User: The target is a GNAT family acetyltransferase from Bacillales.

Target sequence: MEQRVLNIEEIDLLESCLIELAAYHNKVSTHFNSIYPLKPYHETLNTMKKQMRESSGIVNGLLLDGEIIGFCKISFERKSGTLDYLYVNKKYRNRGYGRLLMDWAMKEFQRNDVEIIDLKIVAGNSADKMYKKYGFQPQLTVMSKIIE

Starting minibinder: DEFVIYIAEGGGGVYYAEVEIKSRSDAARAAREVLREIAKRLNPKKRYRVRIRAYRDNGKAYVTVNVEEE

The two are predicted to dock like this:
Amino acid sequence: MEQRVLNIEEIDLLESCLIELAAYHNKVSTHFNSIYPLKPYHETLNTMKKQMRESSGIVNGLLLDGEIIGFCKISFERKSGTLDYLYVNKKYRNRGYGRLLMDWAMKEFQRNDVEIIDLKIVAGNSADKMYKKYGFQPQLTVMSKIIE
Amino acid sequence: DEFVIYIAEGGGGVYYAEVEIKSRSDAARAAREVLREIAKRLNPKKRYRVRIRAYRDNGKAYVTVNVEEE
Repeated sequence: MEQRVLNIEEIDLLESCLIELAAYHNKVSTHFNSIYPLKPYHETLNTMKKQMRESSGIVNGLLLDGEIIGFCKISFERKSGTLDYLYVNKKYRNRGYGRLLMDWAMKEFQRNDVEIIDLKIVAGNSADKMYKKYGFQPQLTVMSKIIE
Repeated sequence: DEFVIYIAEGGGGVYYAEVEIKSRSDAARAAREVLREIAKRLNPKKRYRVRIRAYRDNGKAYVTVNVEEE
């Protein structure tokens, strides 16, 4: 298993990961079991590429036999950081890979002199326990209403 | 007309398909064609949840299908 920062040519390979992540979010969400992804996958991938070109985003990957089995995408704006995505393939969960990606992200934020880091958690997702161990606390609540 | 169907497999054995449609009147037919193509990849002994959406993006209309094993 290799951990390294991905280049722009590898970003389209993340589509498979985003599809699994959206399916997971729909499954675990307390109230919103059909709204994920919130954006078309191609828009998300293009945003990642744009931020990488602008040096305002970085994507770290976990690779096994040339296959991406996990990734973490972070972004920066001034002194603020965002943990945009943390993904581990379903087959490889509960093996410490999520913590490995988080440890990388925390070091990368520190290296960039970030003063505050934000992330969002789908309501119903148990990952909140891991984020709390890294010092994250609730800041605000986003509430949604679907209009037909 | 034949639809141009894009199909991708996600991690964890999920499937995604997308097709651009010319009008909303094509949505049901597009969804059926997409499901027919995805069904060829599914295990008949397993159960799947299917989510279908029709939406617009940048003035174009799409049907997307997400399939996940239960």

Advisor: All structures and outcomes here are predictions, and no design is judged by a measured affinity.

User: What happens with E9->K and E20->Q in the binder's first and second strands?

Advisor: Predicted binding is weaker. The substitutions remove negative charge and add a positive one, but neither this mutant nor the starting design has a reliable placement on the target, so contacts cannot explain the difference. The starting design remains the current lead.

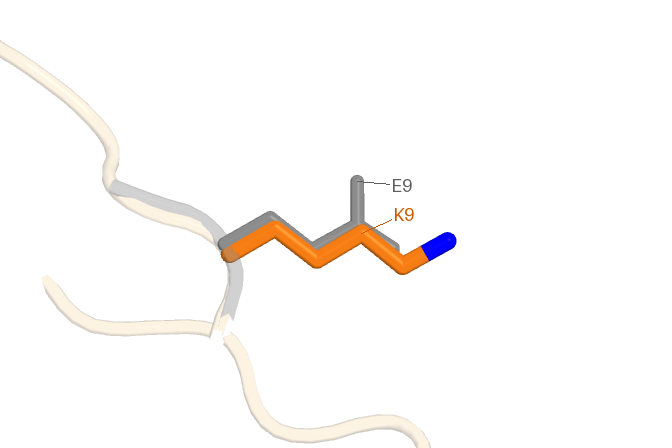
E9->K, with the old binder overlaid on the new pose and no target residue near enough to draw; close-ups show old side chains in gray, new ones in orange and target residues in blue. The close-ups each come from a single predicted structure, whose polar contacts are dashed; the text goes by what most predictions agree on, which may be fewer bonds.

User: What about G11->D in the first strand?

Advisor: This is computed to be unfavorable. A small acidic side chain replaces glycine, and the binder still finds no dependable pose from which to read a reason. The substitution is dropped.

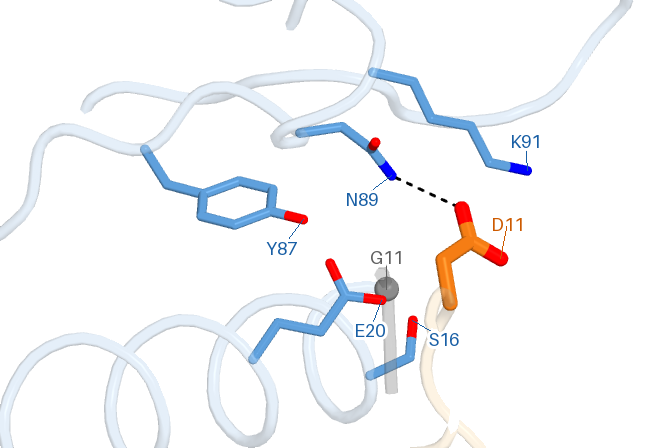
G11->D with target S16, E20, Y87, N89 and K91.

User: And E68->K in the fourth strand?

Advisor: The mutant is expected to be a weaker binder. Its position on the target stays uncertain after the charge reversal, leaving the result unexplained and the current lead unchanged.

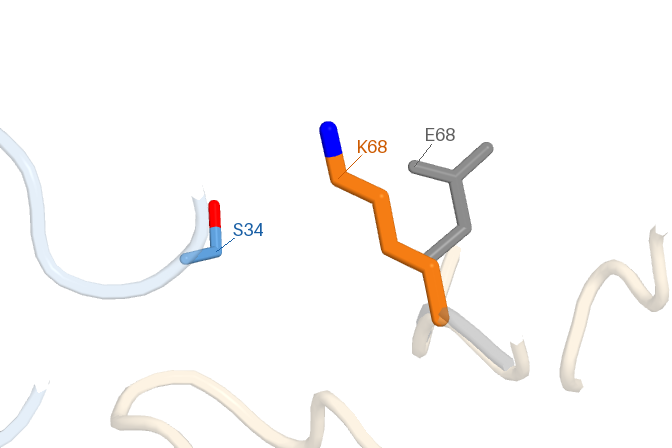
E68->K with target S34, the old binder overlaid on the new pose.

User: How does G11->N do together with Y55->L in the third strand?

Advisor: Predicted binding is stronger, and a well-defined pose appears. Binder N11 makes a backbone-to-backbone hydrogen bond with target S16, also hydrogen bonds to target S16 and Y87, and rests against target S16 and E20. Binder L55 lies against target K39 and P40. A neutral amide plausibly suits the hydroxyl groups at one site, and leucine the proline ring and lysine's hydrocarbon stem at the other. The credit cannot be divided, and both substitutions enter the current lead.

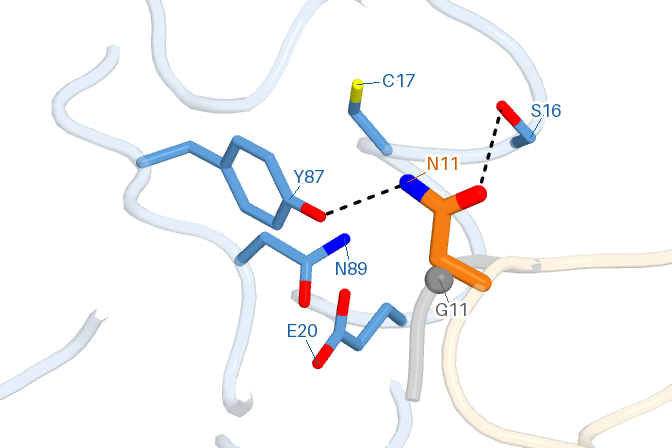
G11->N with target S16, C17, E20, Y87 and N89.

User: What does N11->F do to that design?

Advisor: It is predicted to be very harmful. The hydrogen bonds from binder N11 to target S16 and Y87 give way to an uncertain pose. Phenylalanine is bulky and lacks the amide's donor and acceptor, so it probably fits this polar spot poorly. N11 stays.

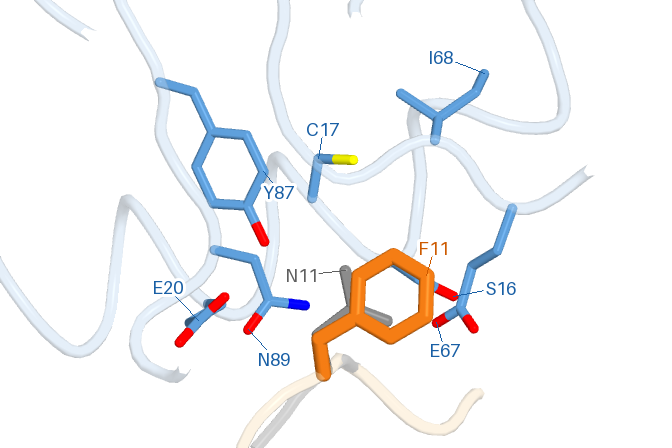
N11->F with target S16, C17, E20, Y87 and N89.

User: What about L55->I?

Advisor: Predicted binding is much weaker. Binder L55 nestles against target K39 and P40, whereas with isoleucine the binder has no reliable placement. The two are equally large and nonpolar, so shape may be what counts, since isoleucine branches closer to the backbone. L55 is retained.

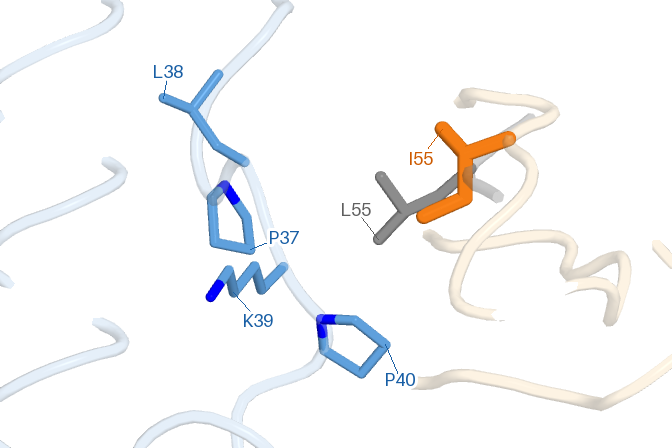
L55->I with target P37, L38, K39 and P40, the mutant overlaid on the earlier pose.

User: And D57->Y, further along the third strand?

Advisor: This substitution is computed to be favorable. Binder D57 touches target P40 but puts its negative charge near target E43. Tyrosine removes that like-charge pairing and spreads its ring over target K39, P40 and E43. Less repulsion and broader packing likely outweigh the loss of a hydrogen bond between binder E18 and target H42. Y57 joins the current lead.

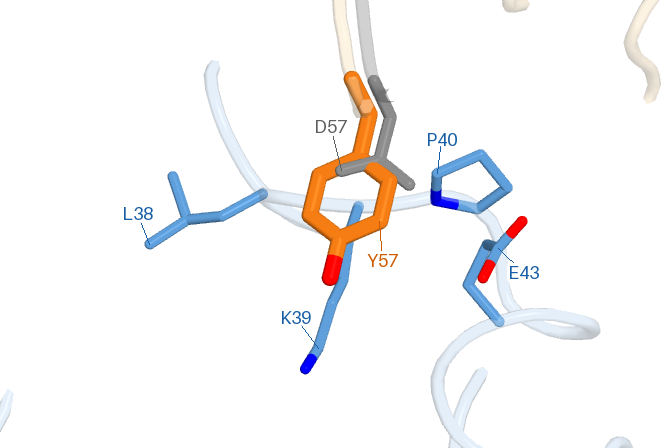
D57->Y with target L38, K39, P40 and E43.

User: How does Y16->M fare in the binder's second strand?

Advisor: The mutant is expected to be a far weaker binder. Binder Y16 sits against target I19 and Y41, and with methionine the pose is no longer trustworthy. A flexible chain probably cannot replace a broad, rigid ring on this hydrophobic patch, so Y16 stays.

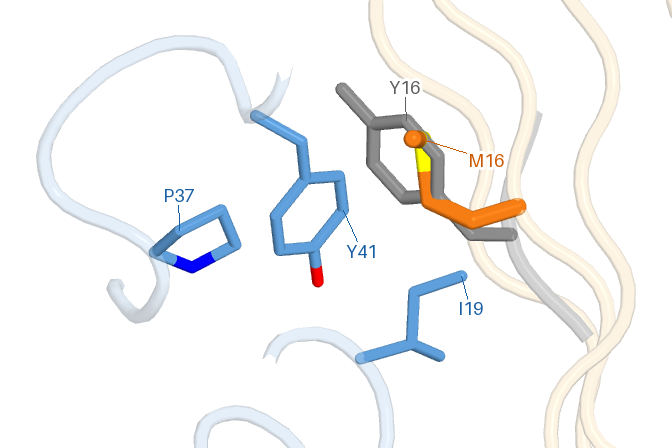
Y16->M with target I19, P37 and Y41.

User: What comes of N11->L with R51->H in the third strand?

Advisor: The pair is predicted to be harmful. Binder L11 keeps the backbone bond to target S16 and touches target S16, C17 and E20, but loses asparagine's other hydrogen bonds to S16 and Y87. Binder R51 lies along target N26 and S34 and bonds to the backbone of target N33, while the shorter histidine reaches only S34. Binder E9 gains a backbone hydrogen bond to target S16. The polar losses at either site could be responsible, and neither substitution is kept.

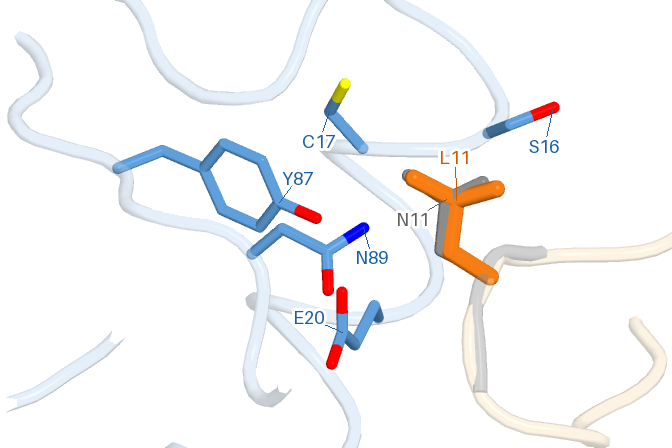
N11->L with target S16, C17, E20, Y87 and N89.

User: Suppose N11->G is combined with L55->I?

Advisor: Predicted binding is much weaker, although a pose survives. Binder G11 retains only the backbone bond to target S16. In the current lead, binder L55 covers target L38, K39 and P40, and isoleucine misses L38. Binder E18 regains its hydrogen bond to target H42, apparently too little to compensate for thinner contact at both sites. The current lead stands.

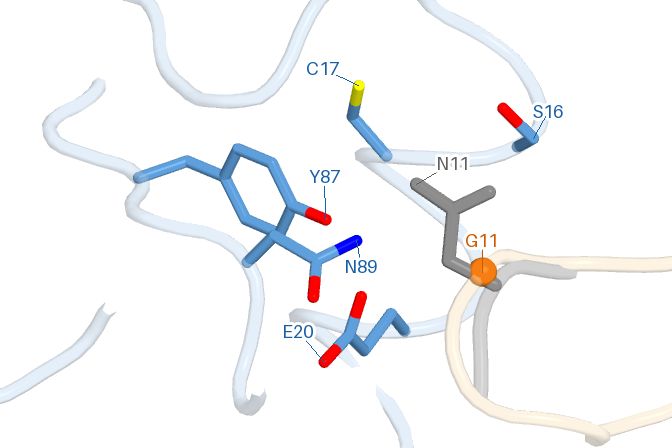
N11->G with target S16, C17, E20, Y87 and N89.

User: What about V14->D in the second strand, along with Y57->F?

Advisor: Together they are computed to be unfavorable. Binder V14 fits against target I19 and A23, which aspartate only grazes. Binder F57 keeps tyrosine's contacts with target K39, P40 and E43, and binder E68 comes to rest on target A23. A charge facing nonpolar residues is the likelier problem, though the missing tyrosine hydroxyl could contribute. Both are discarded.

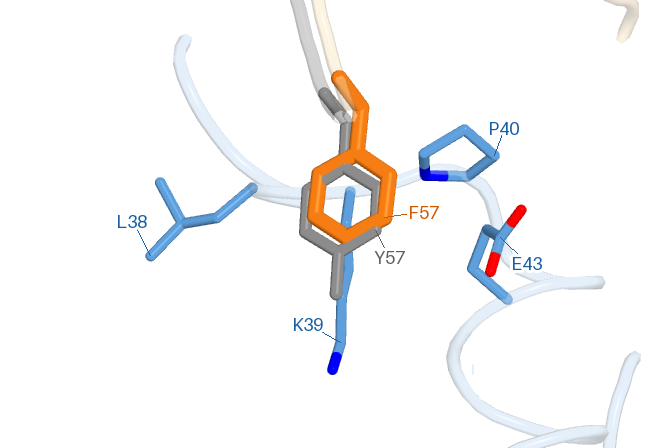
Y57->F with target L38, K39, P40 and E43.

User: And Y57->F paired with E68->A?

Advisor: This mutant is expected to be a much weaker binder, and its placement becomes uncertain. In the current lead, binder Y57 covers target K39, P40 and E43, while binder E68 just brushes target A23 and K27. Phenylalanine holds those contacts in the previous mutant, so the contacts do not explain so large a drop. Neither substitution carries forward.

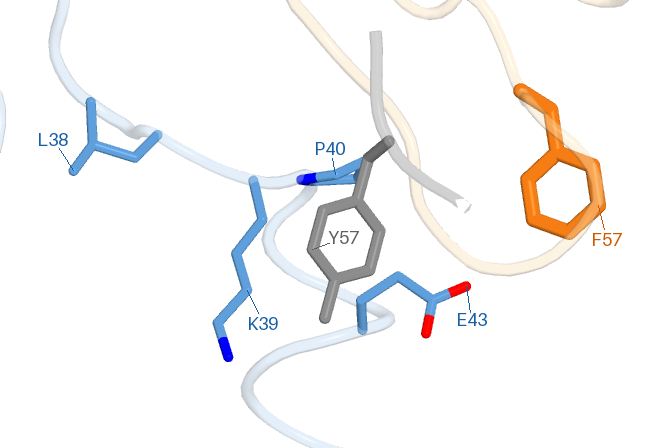
Y57->F with target L38, K39, P40 and E43, the mutant overlaid on the earlier pose.

User: What happens with G10->A in the first strand and E68->D?

Advisor: Predicted binding is far weaker, with no dependable pose. Beforehand, binder G10 only skims target S16 and I19, and binder E68 is similarly marginal at target A23 and K27. Alanine might restrict the backbone next to binder N11, but such light contacts offer no clear explanation, and the substitutions cannot be separated. The current lead is unchanged.

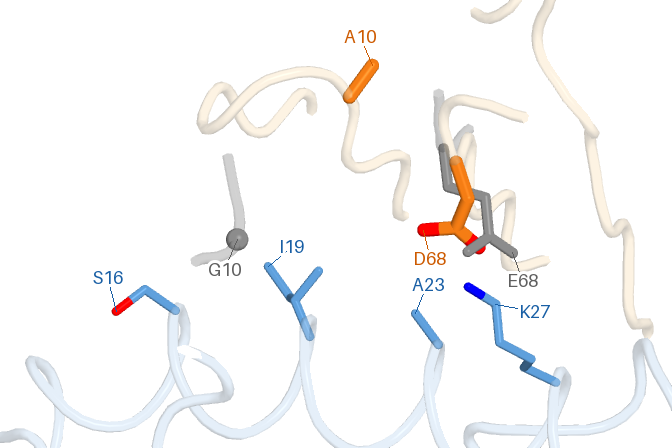
G10->A and E68->D with target S16, I19, A23 and K27, the mutant overlaid on the earlier pose.

User: How about R53->H in the third strand?

Advisor: It is predicted to be helpful. Binder R53 hydrogen bonds to the backbone of target I35 and P37 and leans on I35. Histidine gives up those bonds but lies against both target S34 and I35, and binder N66 gains a hydrogen bond to the backbone of target Y36. The compact ring may let this target loop settle more comfortably against the binder's strands. H53 becomes part of the current lead.

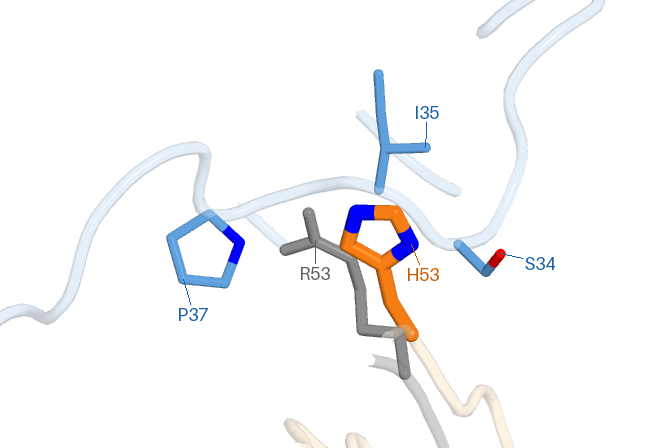
R53->H with target S34, I35 and P37.

User: What does V14->Q do?

Advisor: This is computed to be strongly unfavorable. Glutamine keeps binder V14's contacts with target I19 and A23 and also reaches target E20, so lost contact is not the explanation. A longer, polar side chain probably suits this nonpolar surface less well than valine, in keeping with the mutant carrying aspartate here. V14 remains.

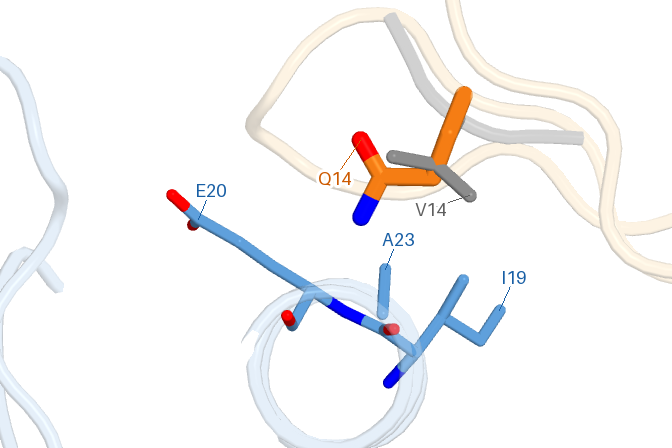
V14->Q with target I19, E20 and A23.

User: What about R24->H in the binder's helix, together with L55->K?

Advisor: Predicted binding is much weaker. Binder R24 has only glancing contact with target I147 and E148, and histidine with E148 alone. Binder K55 hydrogen bonds to the backbone of target P37 but loses leucine's packing on target L38, K39 and P40. That loss looks like the main cause, although the pairing prevents certainty. Both substitutions are dropped.

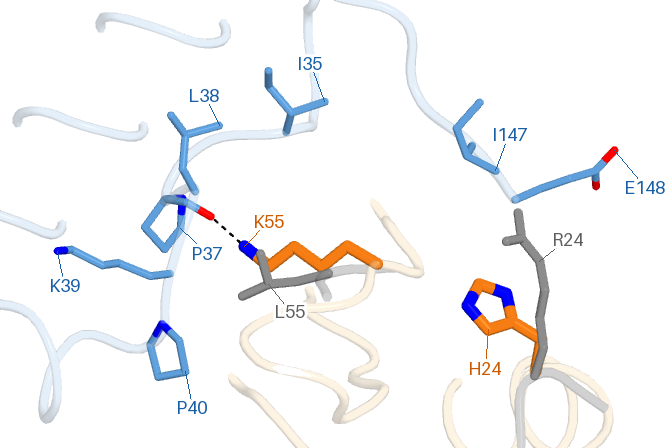
R24->H and L55->K with target I35, P37, L38, K39, P40, I147 and E148.

User: And Y6->R in the first strand?

Advisor: The mutant is expected to be a weaker binder. Binder Y6 both hydrogen bonds to target E15 and lies against it, and arginine trades this for a salt bridge. Binder E18 gains contact with target P40 and hydrogen bonds to target H42 and the Y41 backbone, while binder N66 loses its bond to target Y36. The salt bridge may not make up for that bond and the ring's packing. Y6 is kept.

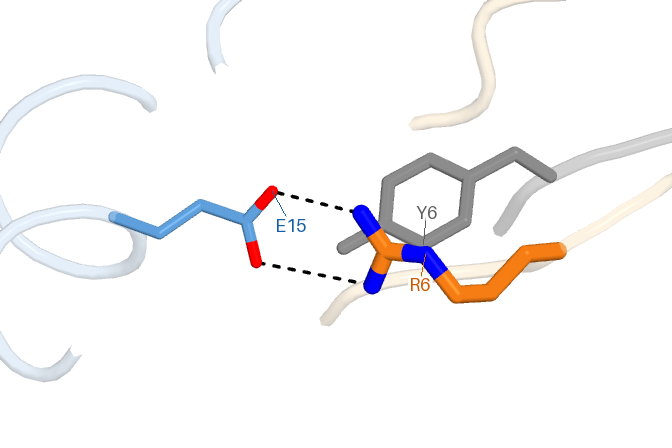
Y6->R with target E15.

User: How does N66->L fare in the fourth strand?

Advisor: It is predicted to be harmful. Binder N66 hydrogen bonds to the backbone of target Y36, whereas leucine rests on target A22 and A23 instead. Binder E18 again picks up target P40, Y41 and H42. The bond to the loop seems to be worth more than these gains, and N66 stays.

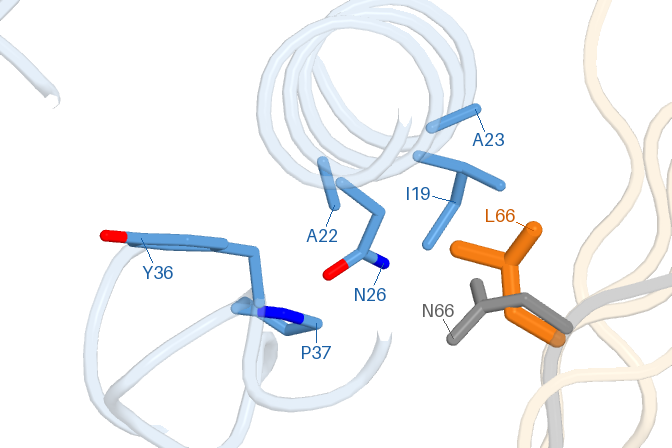
N66->L with target I19, A22, A23, N26, Y36 and P37.

User: Which design is best overall, and what does this target want?

Advisor: The best carries G11->N, R53->H, Y55->L and D57->Y. Its predicted binding is far stronger than the starting design's, and its modelled interface is well defined.

Final sequence: DEFVIYIAEGNGGVYYAEVEIKSRSDAARAAREVLREIAKRLNPKKRYRVRIHALRYNGKAYVTVNVEEE

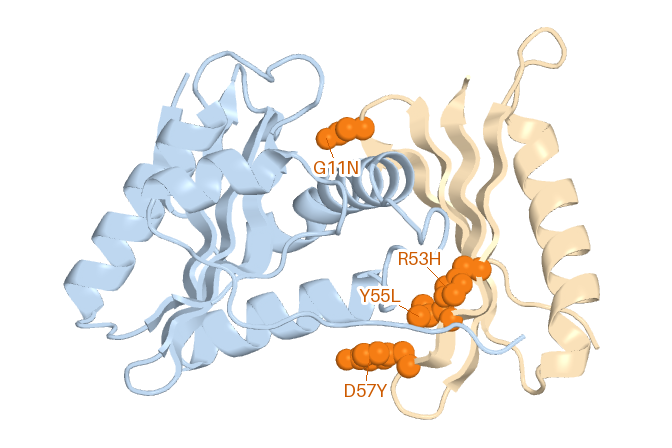
The whole final complex, with the target in pale blue, the binder in pale orange and the side chains that differ from the start as orange spheres.

The predictions favor a binder that lays its strands across the target's helix around S16 to A23 and its loop from N33 to P40. Along the helix, they favor a small neutral amide at binder position 11 for target S16 and Y87, compact nonpolar valine at 14 for target I19 and A23, and an aromatic ring at 16 for target I19, P37 and Y41. Tyrosine at 6 offers target E15 both packing and a hydrogen bond.

Along the loop, they favor histidine at binder position 53 against target S34 and I35, leucine at 55 over target L38 to P40, tyrosine at 57 over target K39, P40 and E43, and asparagine at 66 for the target Y36 backbone. Binder R51 reaches target N26, N33 and S34, and binder Y62 touches target P40, though neither is tested alone.

The predictions argue against nonpolar replacements for binder N11 or N66, polar side chains at 14, methionine at 16, isoleucine and probably lysine at 55, and a negative charge at 57 beside target E43. Added contacts, even a salt bridge, are not enough by themselves: the predictions favor side chains whose shape and polarity match the patch they face.